Interviewer: The target is a bacterial DUF4240 domain-containing protein: MSPQIESIKNLFSELFAKLMAFCLEEDFLQDLGESLEVFYNLQEGEEYEFEPTEEFLFLSWFMLDDCDAEGNSLIDEFVRIYTDELSLQEMQVCQALKETNLTLLQIKGAVPGVSMHLKDVFLGEEFDVTESVGSEGVAENSLLFTRVLRLGEVRFLVGAGIFLDPSVMEPLTQFVTDQFKQDCEDGHHMSFKEFLKNNGELINWWIRAYEKGELFEDGPEDGDPTPKQPEGDNPGGGDNKPLVTC

The starting nanobody, numbered sequentially along its chain, is: QVQLVESGGGLVQAGGSLRLSCTASGRTSNILVMAWFRQAPGKERDRVSAILVITDTTWYHDSVKGRFTISRDNAKNTVYLQMNSLKPEDTAVYYCAALLLRVREKTEELYYWGQGTQVTVSS

Predicted complex (target, then binder):
Amino acid sequence: MSPQIESIKNLFSELFAKLMAFCLEEDFLQDLGESLEVFYNLQEGEEYEFEPTEEFLFLSWFMLDDCDAEGNSLIDEFVRIYTDELSLQEMQVCQALKETNLTLLQIKGAVPGVSMHLKDVFLGEEFDVTESVGSEGVAENSLLFTRVLRLGEVRFLVGAGIFLDPSVMEPLTQFVTDQFKQDCEDGHHMSFKEFLKNNGELINWWIRAYEKGELFEDGPEDGDPTPKQPEGDNPGGGDNKPLVTC
Amino acid sequence: QVQLVESGGGLVQAGGSLRLSCTASGRTSNILVMAWFRQAPGKERDRVSAILVITDTTWYHDSVKGRFTISRDNAKNTVYLQMNSLKPEDTAVYYCAALLLRVREKTEELYYWGQGTQVTVSS
Repeated sequence: MSPQIESIKNLFSELFAKLMAFCLEEDFLQDLGESLEVFYNLQEGEEYEFEPTEEFLFLSWFMLDDCDAEGNSLIDEFVRIYTDELSLQEMQVCQALKETNLTLLQIKGAVPGVSMHLKDVFLGEEFDVTESVGSEGVAENSLLFTRVLRLGEVRFLVGAGIFLDPSVMEPLTQFVTDQFKQDCEDGHHMSFKEFLKNNGELINWWIRAYEKGELFEDGPEDGDPTPKQPEGDNPGGGDNKPLVTC
Repeated sequence: QVQLVESGGGLVQAGGSLRLSCTASGRTSNILVMAWFRQAPGKERDRVSAILVITDTTWYHDSVKGRFTISRDNAKNTVYLQMNSLKPEDTAVYYCAALLLRVREKTEELYYWGQGTQVTVSS
């Protein structure tokens, strides 16, 4: 790893640690608990026991994607409070973090201990990420649910992700795409990237339902891998042949 | 429903060290945050440090940063506060606190509290 890349990675790591500690300020603890309920789709009275590999997805979602009614996320509040203490480089990292989203990545290849070659399943971009631990022993075409940070020409994974079997790619992609199309029919005019940014918890909801065996109702055909909803929500998937655009 | 028992307090000279322990029992599976607070005579109770159970992410009050370390032993449901380079200003009753995930329950109390343990730092 070049000295320049190592320096950038260290800056990101130190800043991200400050952001994570910021989540624990007392003013945010009730929001943290409530947002956790949303991210995991918890029902009243439900207890949840967390697995170590999953908790960074929630925390990054809470800091970067979850927002108030005015569209301000926790990282916006962090920048506002610490504006006089952040360097120009740190401000650039914060801006880059704000622009990330949770996504599904297909592993196209790996250099063990060095990097992975990934394809964003939703957005189509292919790239390398610098990753020493996660590149060990990965199976080609496995899926990774996580967040990618881009700083110039270098890319890093933000926290631990969830590895998924290749077989879930089509039904999970279809679910997310159908939700996007429903959102467009409801009059929201956003890009697919903006949709993912605003709705990353839907991916987690699908994965949790899949792991519980709740997606595929017993029957000859499982044509609709939609998570069960507490109330019968029928989004009315549109008849469409158009390209993936709103 | 959660009980917190602190230990490790006592008298120490300035510059010394102490390690506080807090063991949780009861319904510990839904604990989200463990924290240490302190209250000096005539002062409000202030949060000193916290740890998020799901990530072991830590938080420190500026007055203790670099001197105090919070850590956790998951197998024993125990959180620790290692206090180094102690100053007379650190003299207080130290309380362990736990924030529980309470799915869609409304309550005014954010934390469950331990009994407290006295720390006295002499000059």

Designer: Every structure and change in binding described here is a prediction, not a measurement.

Interviewer: What happens with T55K in the binder's CDR2?

Designer: T55 rests against the target's E55 and F56. The mutation is predicted to impair binding severely, so the starting design remains the current lead. The model finds no reliable placement for this variant, leaving no new contacts to inspect. Lysine might seem a natural partner for glutamate, but its long side chain may not fit where the compact threonine sits.

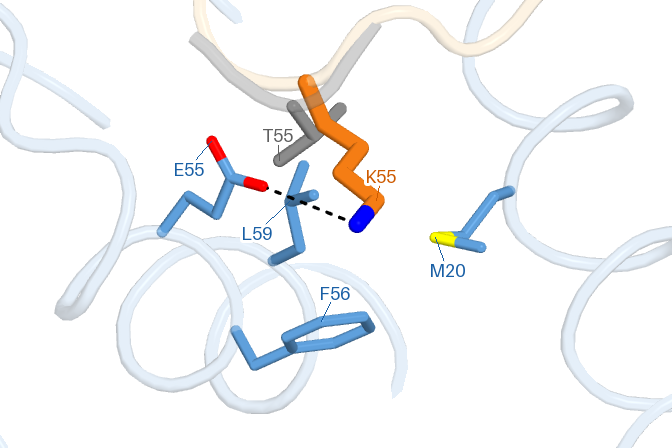
The binder's T55K near target residues M20, E55, F56 and L59, with the old side chain in gray, the new one in orange and the target's residues in blue. Only one of the repeated predictions is pictured each time, with dashes for its possible hydrogen bonds; the text counts only contacts that most of the models share.

Interviewer: And I54G, one position earlier?

Designer: I54 lies against the target's F50, E55 and F58. With glycine, the nanobody is less likely to bind, by the model, and the mutation is dropped. The G54 backbone hydrogen-bonds to target E55, while the binder's S29 and N30 reach target E49 and E47, respectively. These gains apparently cannot make up for removing a hydrophobic side chain from beside the aromatic rings.

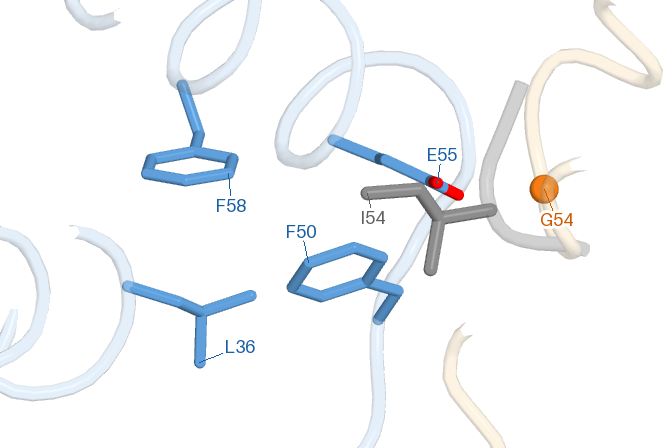
The binder's I54G with target residues L36, F50, E55 and F58.

Interviewer: How does a variant combining L32F, T57R and W59I fare?

Designer: In CDR1, the binder's L32 touches the target's own L32. In CDR2, T57 meets target M20 and L24, and W59 lies against target L24 and E25, hydrogen-bonding to the latter. The combination is strongly disfavored by the calculation and is not kept. No dependable complex emerges. Crowding at 32, a charge beside hydrophobic residues at 57 or loss of the indole at 59 could each contribute, but their effects cannot be separated.

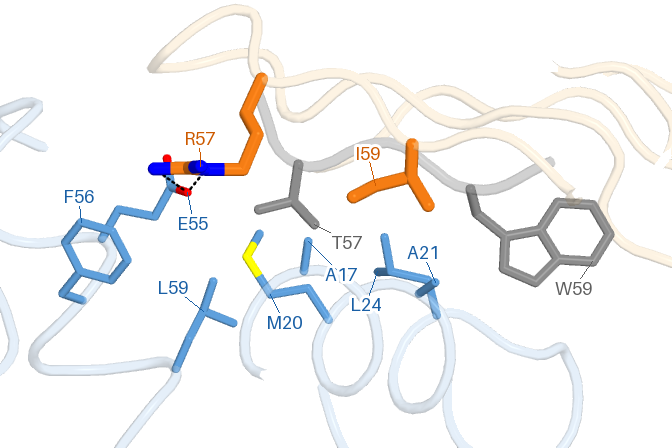
The binder's T57R and W59I among target residues including M20, A21, L24, E55 and L59.

Interviewer: What about the binder's L32R alone?

Designer: This replaces the side chain in that leucine-to-leucine contact with target L32. The model makes binding far less likely, and the current lead stands. The variant's position on the target is too uncertain to read, but a plausible explanation is the cost of bringing a long, charged side chain into a hydrophobic contact.

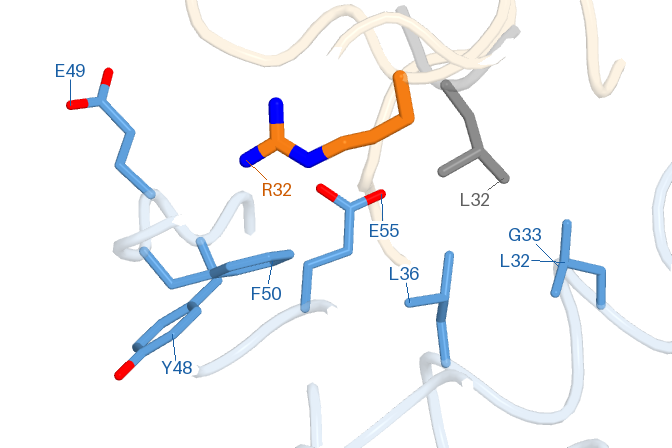
The binder's L32R near target residues including L32, G33, L36 and F50.

Interviewer: In CDR3, what does L99F do?

Designer: The binder's L99 sits against target L29. Predicted binding is essentially unchanged, so the mutation is not adopted. F99 touches the same leucine. Elsewhere, binder S29 hydrogen-bonds to target E47, binder R104 forms a salt bridge with target E37, and binder Y111 reaches target L29. The contacts do not explain why these additions bring no net benefit.

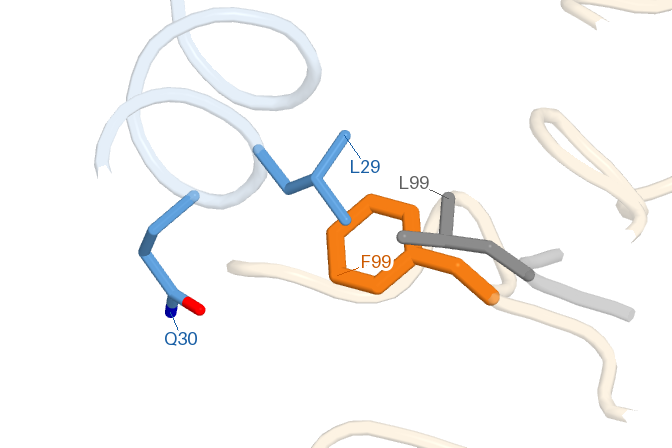
The binder's L99F beside target residues L29 and Q30.

Interviewer: And the same substitution nearby, L101F?

Designer: The binder's L101 nestles among target G33, L36, E37 and L42. This mutation is predicted to impair binding and is set aside. F101 keeps target L36 and L42 and adds Y48, but leaves G33 and E37. The ring may sit less snugly along the helix in this design, despite new hydrogen bonds from binder S29 to target E47 and from the binder's R102 backbone to target E37.

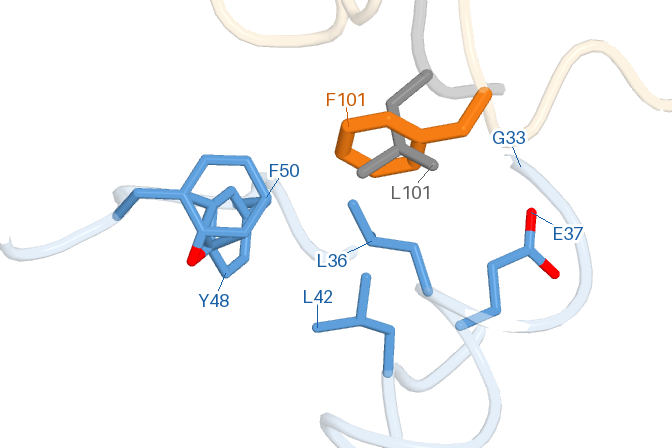
The binder's L101F with target residues G33, L36, E37, L42, Y48 and F50.

Interviewer: What comes of V103F, further along CDR3?

Designer: V103 contacts the target's E37, L42, Q43 and E44. The calculation has no clear preference, so valine stays. F103 retains all but Q43, while binder T55 picks up target L59 and the binder's R102 backbone bonds to target E37. There seems to be room for a ring beside this target loop, but little reward for it.

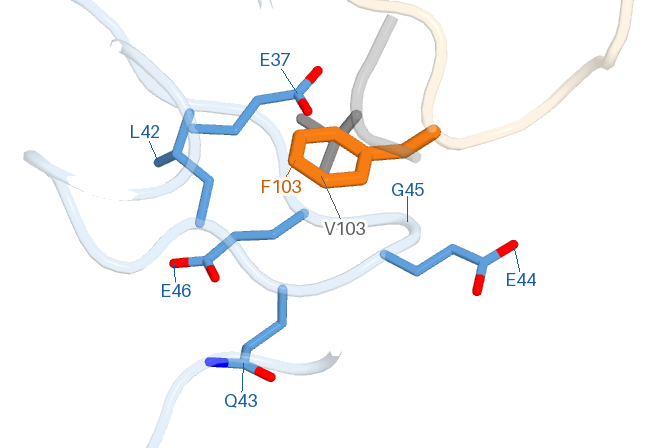
The binder's V103F alongside target E37 and residues L42 through E46.

Interviewer: How about its neighbor, R104P?

Designer: The binder's R104 only grazes target E37, L42, Q43 and E44. Proline is heavily disfavored by the calculation and is discarded. P104 makes no lasting contact, and the hydrogen bond from binder W59 to target E25 disappears. Since arginine contributes little direct contact, the likely cause is the backbone: proline restricts its angles and removes its amide hydrogen, which could reshape CDR3.

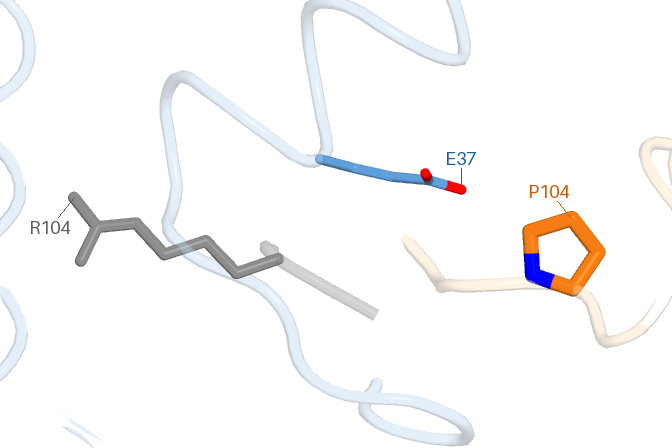
The binder's R104P near target E37, with the old binder superimposed on the new pose.

Interviewer: Back at position 99, what does L99H do?

Designer: The binder's leucine there leans on target L29. Histidine is predicted to improve binding, and this variant becomes the current lead. H99 still touches L29 and also hydrogen-bonds to its backbone. Binder L110 and Y111 close in on that same residue, although binder T57 loses target L24 and binder L101 loses target L36. Because phenylalanine makes no clear difference here, the benefit probably comes from histidine's polar ring nitrogen more than from its being a ring.

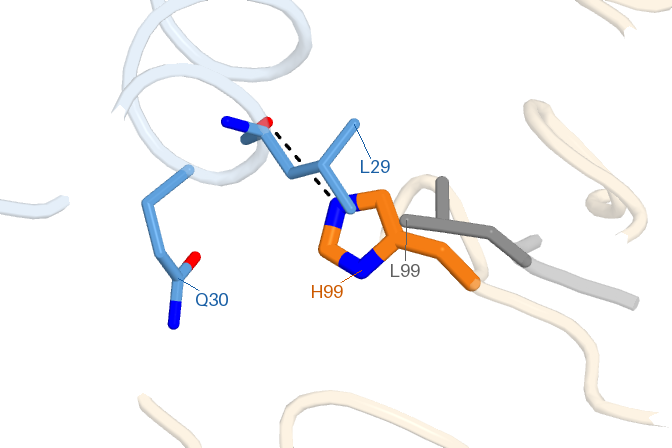
The binder's L99H beside target residues L29 and Q30.

Interviewer: With H99 in place, what happens with R104G?

Designer: In the current lead, binder R104 hydrogen-bonds through its backbone to target E37, and also bonds to the backbone of target L42. The glycine variant is more likely to bind, by the model, and is carried forward. G104 keeps the bond to E37 and gives up the one to L42, while binder W59 gains contact with target A21. Taken with the proline result, this suggests that backbone freedom matters more here than the side chain.

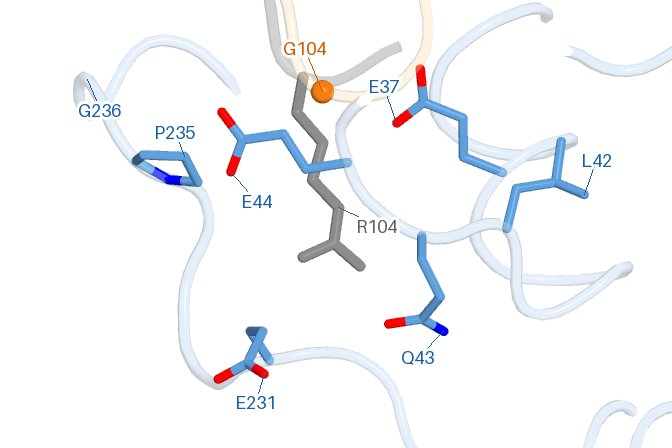
The binder's R104G with target residues including E37, L42, Q43 and E44.

Interviewer: What about I54W, L101F and E108D together?

Designer: At this point, binder I54 touches target F50 and F58, binder L101 touches target G33 and E37, and E108 in CDR3 has no consistent partner. The combination is favored by the calculation, so all three mutations enter the current lead.

W54 spans target F50, E55 and F58. F101 holds target G33 and E37 and adds L42, while D108 remains unengaged. Binder T57 regains target L24 and hydrogen-bonds to target E55 through both backbone and side chain. Tryptophan plausibly suits the aromatic patch, but no single mutation can take the credit. L101F is disfavored alone in the starting design, so it may fit differently here, or the other changes may offset its cost.

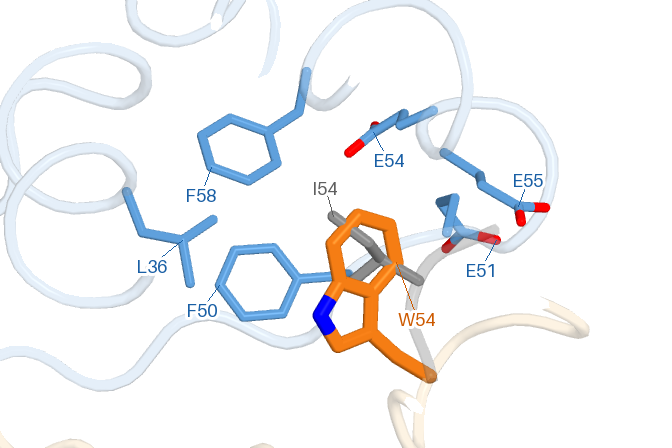
The binder's I54W among target residues L36, F50, E51, E54, E55 and F58.

Interviewer: What does W59E do in CDR2?

Designer: W59 now covers target A21, L24 and E25, with a hydrogen bond to E25. Glutamate is predicted to impair binding, so tryptophan stays. E59 still reaches A21 and L24, but loses the hydrogen bond and puts its negative charge near that of E25. Repulsion and a smaller hydrophobic surface probably both count against it.

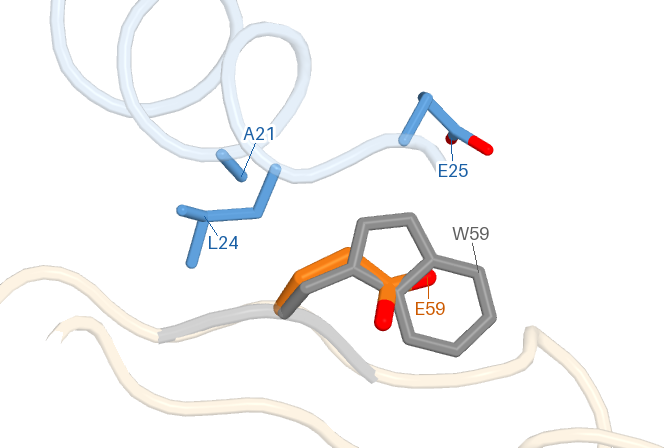
The binder's W59E beside target residues A21, L24 and E25.

Interviewer: And Y111D in CDR3?

Designer: Y111 hydrogen-bonds to target E26 and lies against both E26 and L29. By the model, this variant is less likely to bind, and the current lead is unchanged. D111 has no persistent contact. Binder V33 and F37 meet target L29 and E26, respectively, but binder W54 loses target E55 and F58, and the binder's T57 backbone lets go of E55. A short, acidic residue probably cannot replace tyrosine beside E26, and the distant losses suggest that the nanobody shifts.

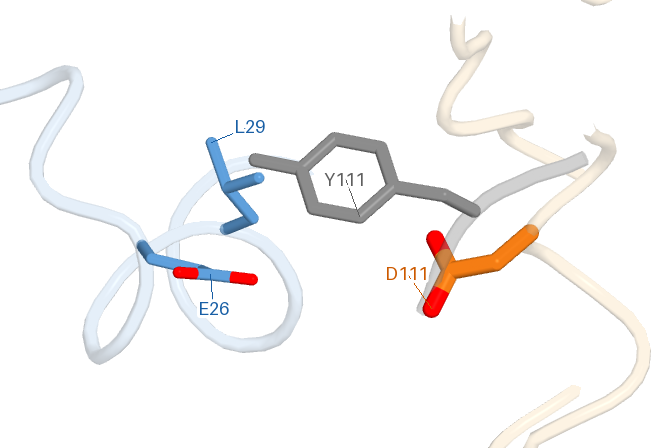
The binder's Y111D with target residues E26 and L29.

Interviewer: How does the combination of L52F, G104A and L110F fare?

Designer: L52 in CDR2 contacts target L24 and L59. In CDR3, the G104 backbone bonds to target E37, and L110 touches target L29. Together the mutations are predicted to impair binding sharply, and none is kept. The model cannot settle on a bound arrangement. The larger rings may crowd the interface, or alanine may restrict the loop, but this variant does not isolate either effect.

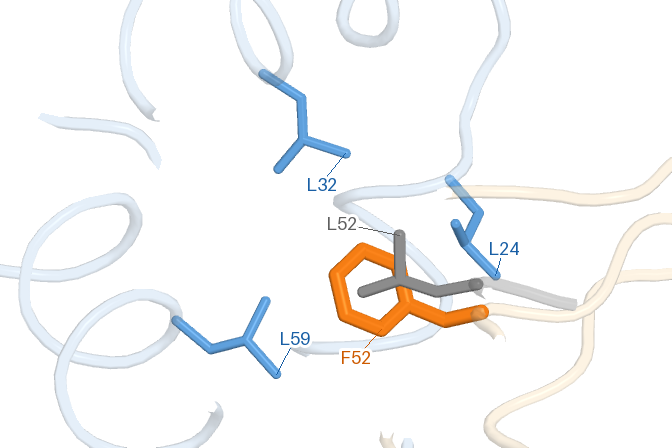
The binder's L52F near target residues L24, L32 and L59.

Interviewer: Which design comes out best overall?

Designer: The one carrying I54W, L99H, L101F, R104G and E108D, which the model rates far more likely to bind than the starting nanobody. Its sequence is: QVQLVESGGGLVQAGGSLRLSCTASGRTSNILVMAWFRQAPGKERDRVSAILVWTDTTWYHDSVKGRFTISRDNAKNTVYLQMNSLKPEDTAVYYCAAHLFRVGEKTDELYYWGQGTQVTVSS

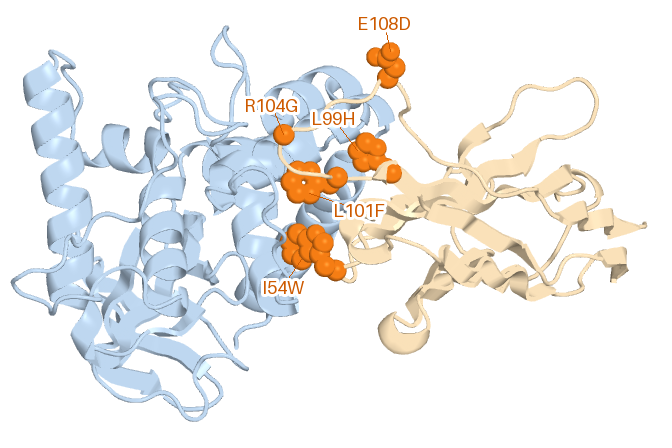
The whole final complex, with the target in pale blue, the binder in pale orange and side chains that differ from the start as orange spheres.

Interviewer: So what does this target want from a binder?

Designer: The predictions favor hydrophobic contact with its helices, supported by hydrogen bonds to nearby glutamates and backbone. In the confidently modelled final complex, the binder's L32 and L52 meet target leucines, and W54 covers target F50 and F58, where a substantial hydrophobic side chain appears preferable to glycine. Compact threonines at binder positions 55 and 57 sit against target E55. The binder's W59 and Y111 each combine an aromatic surface with a hydrogen bond, to target E25 and E26, respectively.

In CDR3, the calculation favors histidine at 99, bonding to the backbone of target L29, and flexible glycine at 104, beside target E37. Binder positions 101 and 103 supply hydrophobic contact, though enlarging either alone brings no predicted gain. Further support comes from binder S29 with target E47, framework R47 with the backbone of target L24, and a salt bridge from binder K106 to target E34, none of them probed by mutation.

The predictions argue against long, positive side chains at binder positions 32 and 55, even though the target's site is rich in glutamate. They also disfavor acidic residues at 59 and 111, removing the side chain at 54, and proline at 104.